# Designing a minibinder for D,D-heptose 1,7-bisphosphate phosphatase from Glaciecola sp.

Target, D,D-heptose 1,7-bisphosphate phosphatase (possibly one domain of it): MSLYMTKRALFLDRDGIINKDYGYVIDASEFVFCEGIFELVKEANQLGLLVIVVTNQSGIARGYYSEEQFLLLSDWMKSQFARQQAIINDVFYCPHHPTHGDSEYTRICDCRKPETGMFISAKKKYAIDLSTSIMVGDKNSDMKAGLNAGIKNNYWLDHSSTIKSMNIVNSNNASIKIIQSLAEVVLSN

Starting minibinder, 65 residues: NEEKEKKKEEILKMLLKILNQLSEILQEVAERGEKEPTEEELEKMDMLMELMIMVVEQMQEVEKQ

Backbone model:
């Protein structure tokens, strides 16, 4: 009677989670991997979670780089994980901004975090159960997007390590856990 | 009852932690003599404010029980 075709995912922001956020990072030479990210992705692979990147890329709307440049960087990034025997399964991105730029990318959309469109697209593509999935980000918009998408386990990485670890649970039993390192992300269960 | 009061005490402790963290950020800004928080400090304050909203909602839910 029940269909168990659904999968769990580890959703990752890119800037600040995978790579250090130097602002509008587009060249491989600027792409510095964050400590612990290869280990986290490898652990997710071993546990059978899909690893899905969800990233706002308003640099495209602003005209700082093209969609094609972003896609080339994304392919390079995935190849670097593959060299570490770790797999990024897919990359979802929002090229839009509601006000910046003067192109087809300058618009209100449903994919720019804190909107949930990238999560919904990933769910549809891979049959993901969002409620058993995990989100890791370093911005308020990441946490809002995860909560609004129905993700129950959300991690906020405090790069400065100045905010004490806390676990806050809302009325829908969704959590935000404040962490100081990616090693604190719990993927089991 | 006793379970309800214990939950309220835990929620209040979380709220106090969040308020203390906000106060520490504001004190650091003031001590630097700068007029504006940095982008990182603004992002932290935004996140702490969202966490406070969640904690208040949690308290309201406990009050209904």
């Amino acid at each position: 009677m029940s269909l168990y075709m659904t999968k769990r995912a580890l959703f990752l922001d890119r800037d600040g989670i995978i790579n250090k956020d130097y602002g509008y990072v587009i060249d491989a030479s600027e792409f510095v991997f964050c400590e612990g990210i290869f280990e986290l992705v490898k652990e997710a692979n071993q546990l059978g979670l899909l690893v899905i990147v969800v990233t706002n890329q308003s640099g495209i709307a602003r005209g700082y780089y093209s969609e094609e440049q972003f896609l080339l960087l994304s392919d390079w990034m995935k190849s670097q994980f593959a060299r570490q025997q770790a797999i990024i399964n897919d990359v979802f991105y929002c090229p839009h901004h509601p006000t910046h730029g003067d192109s087809e990318y300058t618009r209100i959309c449903d994919c720019r975090k804190p909107e949930t469109g990238m999560f919904i697209s990933a769910k549809k593509k891979y049959a993901i159960d969002l409620s058993t999935s995990i989100m890791v980000g370093d911005k308020n918009s990441d946490m809002k997007a995860g909560l609004n998408a129905g993700i129950k386990n959300n991690y906020w990485l405090d790069h400065s390590s100045t905010i004490k670890s806390m676990n806050i649970v809302n009325s829908n039993n969704a959590s935000i856990k404040i962490i100081q390192s990616l090693a604190e992300v719990v993927l089991s269960n | 009852n006793e379970e309800k009061e214990k939950k309220k005490e835990e929620i209040l402790k979380m709220l106090l932690k969040i308020l203390n963290q906000l106060s520490e950020i504001l004190q650091e800004v003031a001590e630097r003599g700068e007029k504006e928080p940095t982008e990182e400090e603004l992002e932290k304050m935004d996140m702490l404010m969202e966490l406070m909203i969640m904690v208040v909602e949690q308290m309201q839910e406990v009050e209904k029980q």

The structures and effects described here were computed with a structural model, not measured; they are likely, but remain unverified.

## E43D/E50L

E43D/E50L yielded a binder predicted to grip the target much more firmly than the template, which at this point was the starting design. Both positions are on the binder's helix 2. Residue 43 kept its role through the swap: glutamate and aspartate alike packed against the target's K139 and hydrogen-bonded to the backbone of N140. Residue 50 changed partners. E50 had lain against K144, whereas L50 reached the target's L147 and I176. Burying a greasy side chain against those two residues probably helped, though the mutations were not separated. Some contacts from the binder's M14, I18 and L48 were lost, without evident harm. Both mutations entered the template.

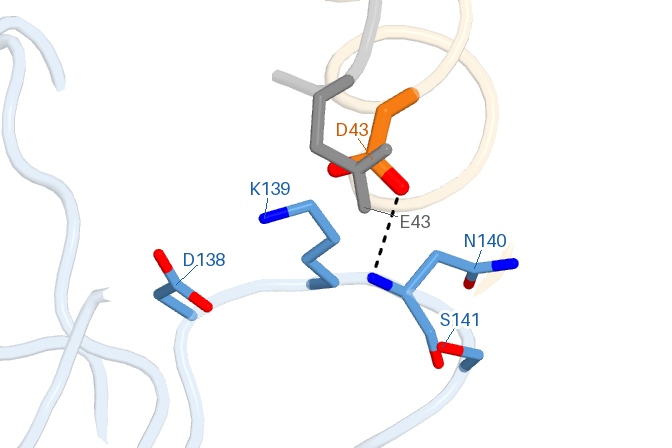
Close-up of E43D beside the target's D138, K139, N140 and S141, with the old side chain in gray, the new one in orange and the target's residues in blue. In every panel, a dashed line is a polar contact in that particular model; some don't hold up in repeat predictions, and the text doesn't count them.

## D46H/Q58F

D46H/Q58F in the binder, when compared with the template, produced looser predicted binding. Both residues are on helix 2. D46 had packed on the target's N140; H46 met the same residue through a hydrogen bond from its own backbone. Q58 had made only slight contact with I168 and V169, and F58 settled more fully on V169, N170 and S171. Meanwhile the binder's D43 lost both its packing on K139 and its hydrogen bond to the backbone of N140. That loss may have outweighed the extra aromatic contact, but the pair cannot be split here. The template kept D46 and Q58.

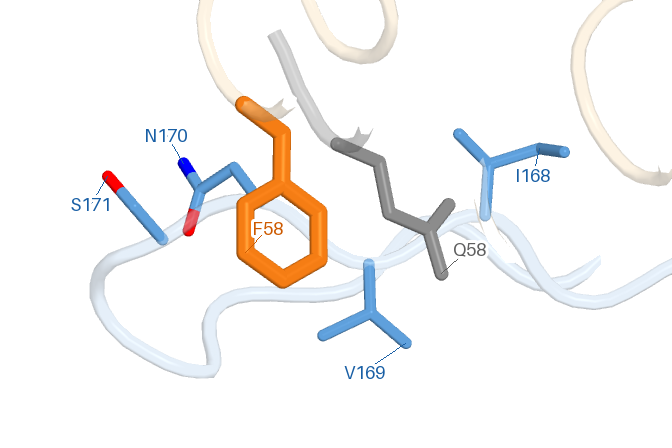
Close-up of Q58F with the target's I168, V169, N170 and S171.

## L50A/E57K

The next mutant evaluated was L50A/E57K. This binder was predicted to bind far more weakly than the template. On helix 2, L50 had filled space against the target's L147 and I176; A50 only grazed N140. E57, further along the same helix, had touched N170 and S171 lightly, and K57 had no lasting contact with the target. The binder's L51 also let go of I178. The simplest inference is that alanine was too small to replace the leucine's greasy contact, although E57K may have contributed. Neither mutation was kept.

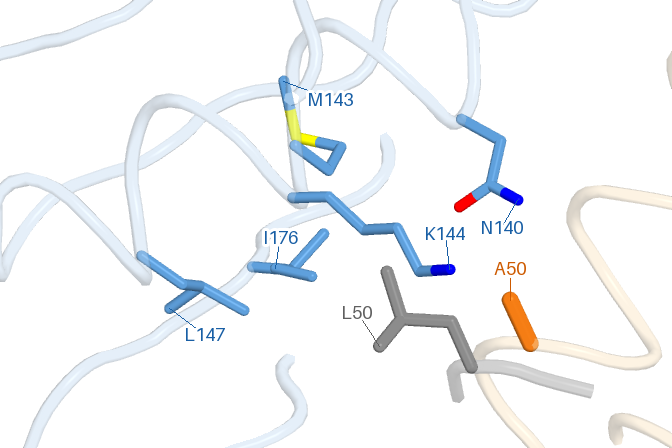
Close-up of L50A with the target's N140, M143, K144, L147 and I176.

## D43F/E61D

When D43F/E61D was modeled, the complex with the target was strongly destabilized. D43 on helix 2 had packed on the target's K139 and hydrogen-bonded to the backbone of N140. F43 held no steady contact at all. E61D, near the end of the binder, was a mild change: either acid merely brushed the target's S171. The binder's K44 also lost its salt bridge with D158. Phenylalanine cannot supply the charge or the hydrogen bond that aspartate offered, which makes D43F the likelier culprit, though it was not tested alone. The template still carried D43 and E61.

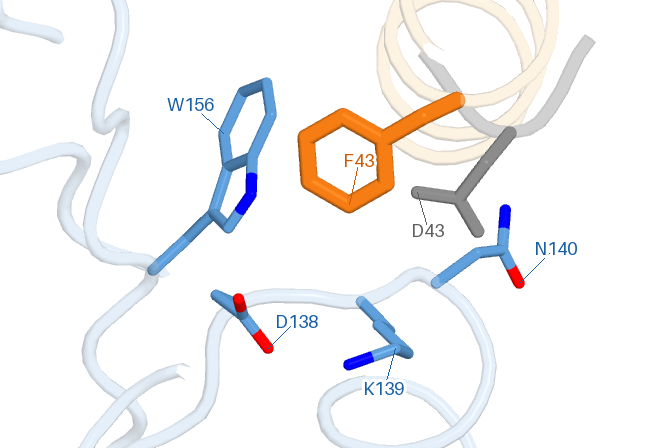
Close-up of D43F with the target's D138, K139, N140 and W156.

## Q21I/L51G

Consider Q21I/L51G. Relative to the template, the predicted affinity of this binder for the target was neither clearly raised nor lowered. That is surprising on contacts alone. Q21, on helix 1, had hydrogen-bonded to the target's T162, both side chain and backbone, and had packed on I163; I21 kept only the I163 contact. On helix 2, L51 had packed on I168, I176 and I178, while G51 barely met I168. The binder's L48 did gain I163, but that looks like modest compensation. The contacts do not explain the even result, so it is weak evidence that either position is dispensable. Q21 and L51 stayed in the template.

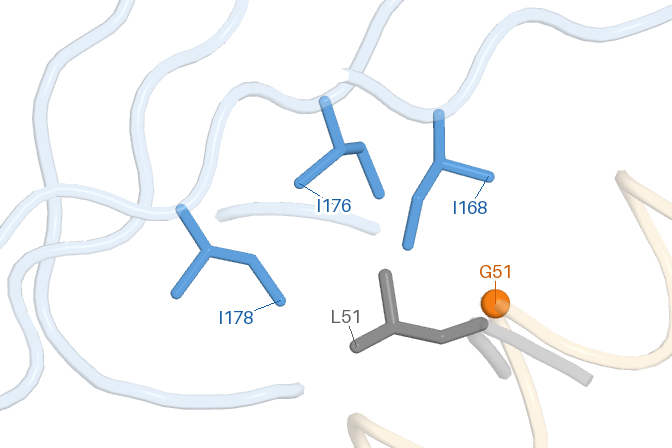
Close-up of L51G with the target's I168, I176 and I178.

## L48I/L50M

L48I/L50M yielded a binder predicted to grip the target far less firmly than the template. Both residues are on helix 2. I48 packed on the target's I163, which L48 had hardly met, so that position gained contact. M50, however, gave up L147 and I176 and lay against K144 instead. Methionine is greasy too, so polarity alone does not account for the drop; the likelier problem is that its longer, more flexible chain left the greasy partners leucine had used. The template went forward with L48 and L50.

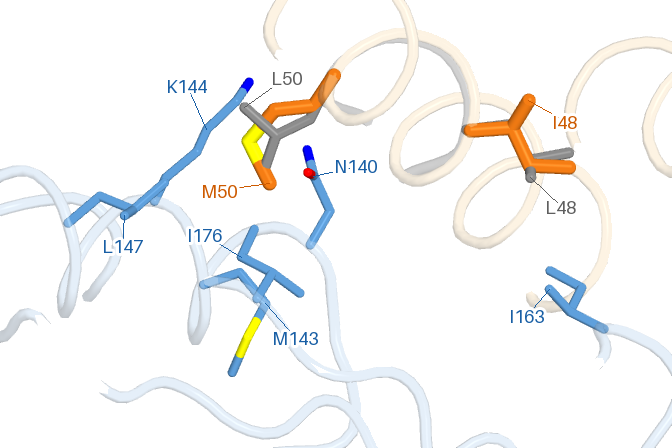
Close-up of L48I and L50M with the target's N140, M143, K144, L147, I163 and I176.

## D43L/L50Y

D43L/L50Y in the binder, when compared with the template, produced much looser predicted binding. On helix 2, L43 lost D43's contacts with the target's K139 and the backbone of N140, and formed no steady replacement. Y50 was far from idle: it packed on N140, K144, W156 and I176, though no longer on L147. Elsewhere the binder's K44 lost its salt bridge with D158 and its hydrogen bond to S160. More contact at position 50 therefore did not rescue the design. Losing the acid at 43 is a plausible reason, but the two mutations were made together. Both were dropped.

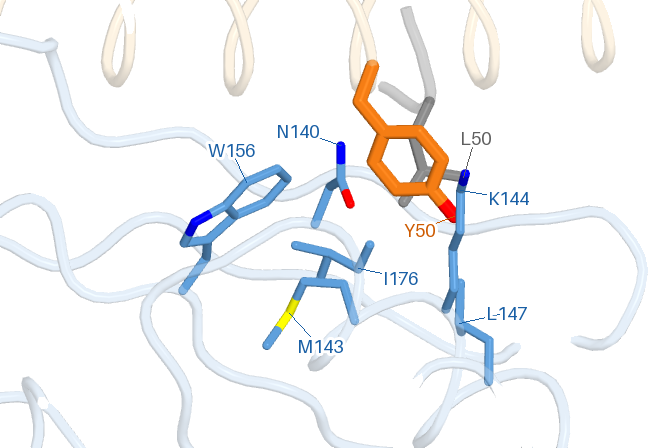
Close-up of L50Y with the target's N140, M143, K144, L147, W156 and I176.

## M47E/L50M

The mutant M47E/L50M was evaluated next. This binder was predicted to bind far more weakly than the template. In the template, M47 on helix 2 packed on the target's N140, M143, W156 and I176, with L50 on L147 and I176. For the mutant, the model could not place the binder reliably, so no new contacts can be read for E47 or M50. Putting a charged side chain where methionine had met greasy and aromatic residues is a reasonable suspect, but L50M changed the same region. The template retained M47 and L50.

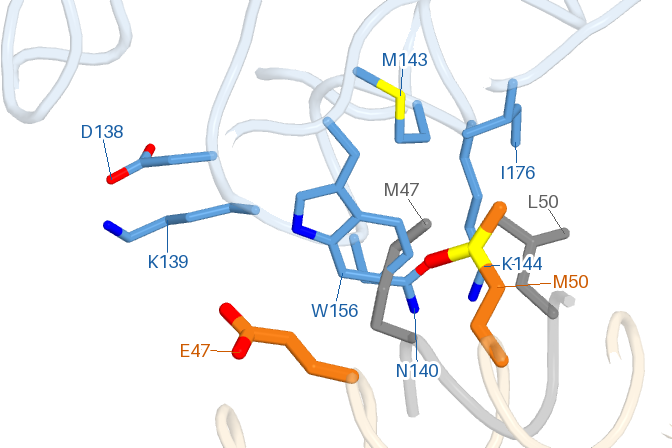
Close-up of M47E and L50M with the target's D138, K139, N140, M143, K144, W156 and I176.

## K17E/M47V

When K17E/M47V was modeled, the complex with the target was stabilized. K17, on helix 1, had packed on the target's M166; E17 packed on both M166 and I163. On helix 2, V47 kept M47's contacts with N140 and W156 but gave up M143 and I176, as expected from a shorter side chain. The binder's D43 added packing on N140. One possible reason for the gain is charge: the target's K164 lies between I163 and M166 in sequence, and an acid should suit that neighborhood better than a lysine. Which mutation mattered more is unknown. Both were carried into the template.

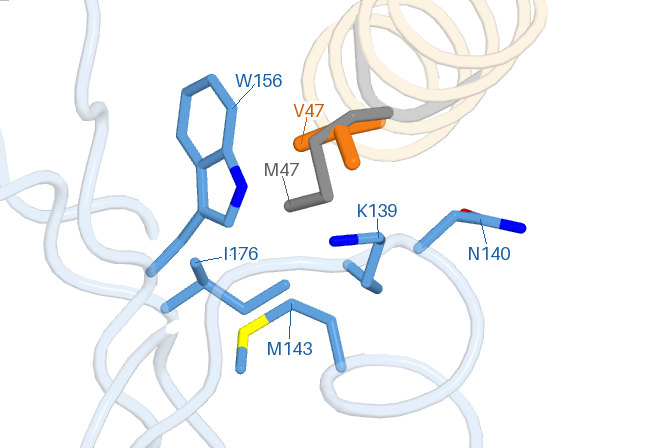
Close-up of M47V with the target's K139, N140, M143, W156 and I176.

## I18V/Q21N

Consider I18V/Q21N. Relative to the template, the predicted affinity of this binder for the target was neither clearly raised nor lowered. Both residues are on helix 1. I18 had barely met the target's I168, and V18 was just as marginal, touching M166 and I168. N21 kept a hydrogen bond to T162 and packing on I163, but lost the bond to the backbone of T162. The binder's E17 gained a hydrogen bond to the backbone of K164. These small losses and gains may simply have offset one another. The template was left unchanged.

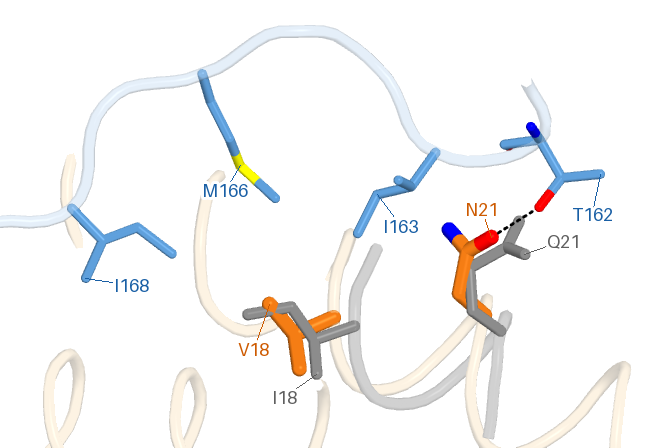
Close-up of I18V and Q21N with the target's T162, I163, M166 and I168.

## E17Y/D43Y

E17Y/D43Y yielded a binder predicted to grip the target far less firmly than the template. E17 on helix 1 had packed on the target's I163 and M166; D43 on helix 2 had packed on K139 and N140 and hydrogen-bonded to the backbone of N140. The model gave no trustworthy placement for the mutant, so the contacts of Y17 and Y43 are unknown. Both mutations replaced an acid with a bulky, uncharged aromatic residue, which may fit poorly near the target's lysines. The template kept both acids.

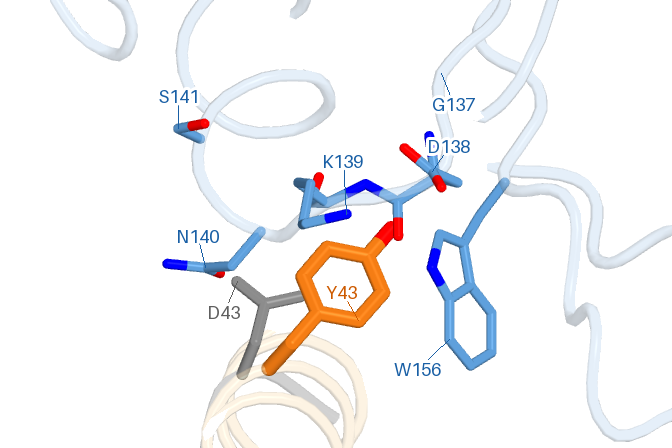
Close-up of D43Y, laid onto the earlier design's pose, with the target's G137, D138, K139, N140, S141 and W156.

## M14E/Q58R

M14E/Q58R in the binder, when compared with the template, produced roughly equivalent predicted binding. M14, on helix 1, had packed on the target's M166; E14 packed on I168. On helix 2, Q58 had made slight contact with I168 and V169, while R58 hydrogen-bonded to the backbone of V169 and packed on N170. The binder's E17 also formed a salt bridge with K164. Against these gains, Q21 lost its contacts with T162, although it picked up a hydrogen bond to the backbone of K164. The exchange of polar contacts may explain the balance. Neither mutation was adopted.

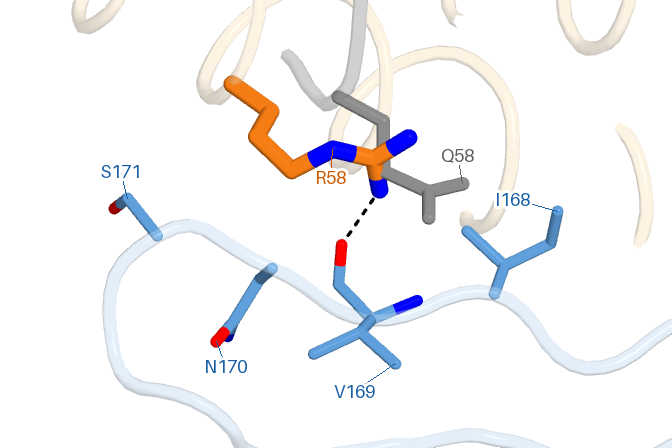
Close-up of Q58R with the target's I168, V169, N170 and S171.

## L51M/V55L

The mutant L51M/V55L came next. This binder was predicted to bind about as strongly as the template. Both residues are on helix 2, facing a greasy part of the target. M51 kept all of L51's partners, I168, I176 and I178, and added W156. L55 packed on I168, just as V55 had. Exchanging one greasy side chain for another preserved the character of the contact, which fits the even result. The template retained L51 and V55.

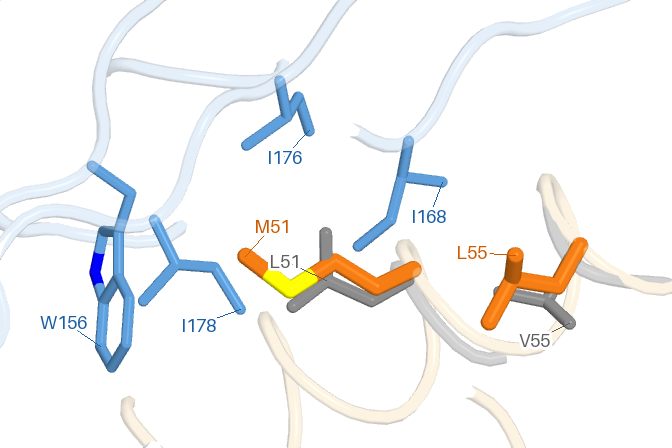
Close-up of L51M and V55L with the target's W156, I168, I176 and I178.

## V55Q/E57A

When V55Q/E57A was modeled, the complex with the target was destabilized. On helix 2, Q55 still packed on the target's I168, as V55 had, but a polar side chain is a poorer match for isoleucine. E57 had lightly touched N170 and S171; A57 made no steady contact. On helix 1, the binder's Q21 lost its side-chain hydrogen bond to T162, and M14 came away from M166. The blame cannot be divided between the two mutations. V55 and E57 remained in the template.

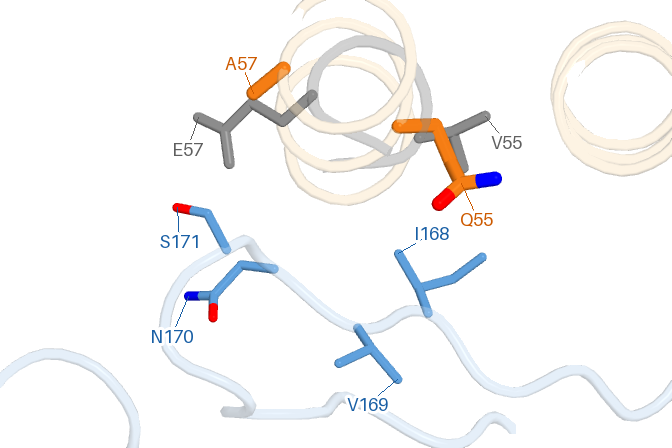
Close-up of V55Q and E57A with the target's I168, V169, N170 and S171.

## V55L/Q58F

Consider V55L/Q58F. Relative to the template, the predicted affinity of this binder for the target was lowered. L55 packed on the target's I168, as V55 had. F58 barely touched V169, whereas Q58 had lightly met both I168 and V169. V55L had been neutral alongside L51M, so suspicion falls on Q58F, perhaps because a large aromatic ring gained no real contact here. That remains an inference, and the template was again unchanged.

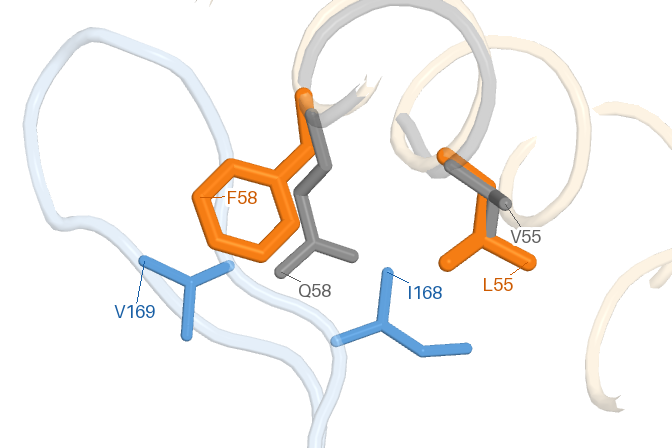
Close-up of V55L and Q58F with the target's I168 and V169.

## The final design

The best design overall was the template set by K17E/M47V. It differs from the start by K17E, E43D, M47V and E50L, and is predicted to bind far more strongly, with a confidently modeled interface.

Final minibinder: NEEKEKKKEEILKMLLEILNQLSEILQEVAERGEKEPTEEELDKMDVLMLLMIMVVEQMQEVEKQ

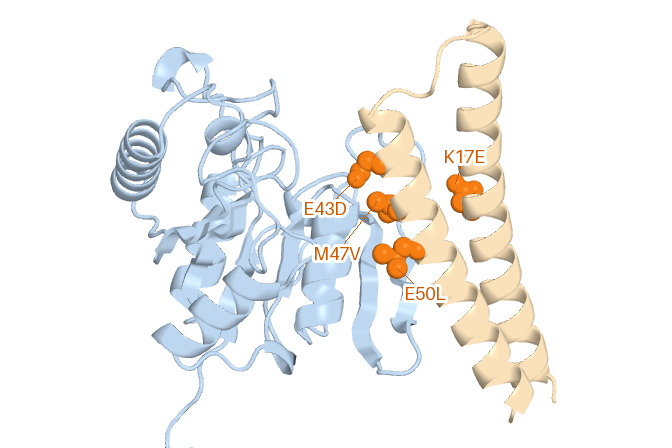
The whole final complex, with the target in pale blue, the binder in pale orange and the side chains that differ from the start as orange spheres.

## What this target wants from a binder

The predictions favor a helix 2 that combines an acid with a greasy stripe. At 43, keep a small acid beside the target's K139 and N140: both glutamate and aspartate made that contact, while every mutant with phenylalanine, leucine or tyrosine there fell far behind, always with a second mutation present. At 50, favor leucine against L147 and I176. Alanine, methionine and tyrosine all appeared in much weaker mutants, again never alone.

At 47, valine or methionine can meet N140 and W156; a charge there is a risk. At 51 and 55, greasy side chains suit I168 and its neighbors. Leucine and methionine both served at 51, and valine and leucine at 55, while glutamine at 55 appeared in a weaker mutant. The neutral result with glycine at 51 leaves the importance of that position open.

K44 is worth preserving for its polar contacts with D158, S160 and T162, though it was never mutated itself. On helix 1, an acid at 17 suits the surroundings of K164, and position 21 tolerated some change. At 58, avoid phenylalanine, which was present in two weaker mutants; glutamine or arginine looks safer.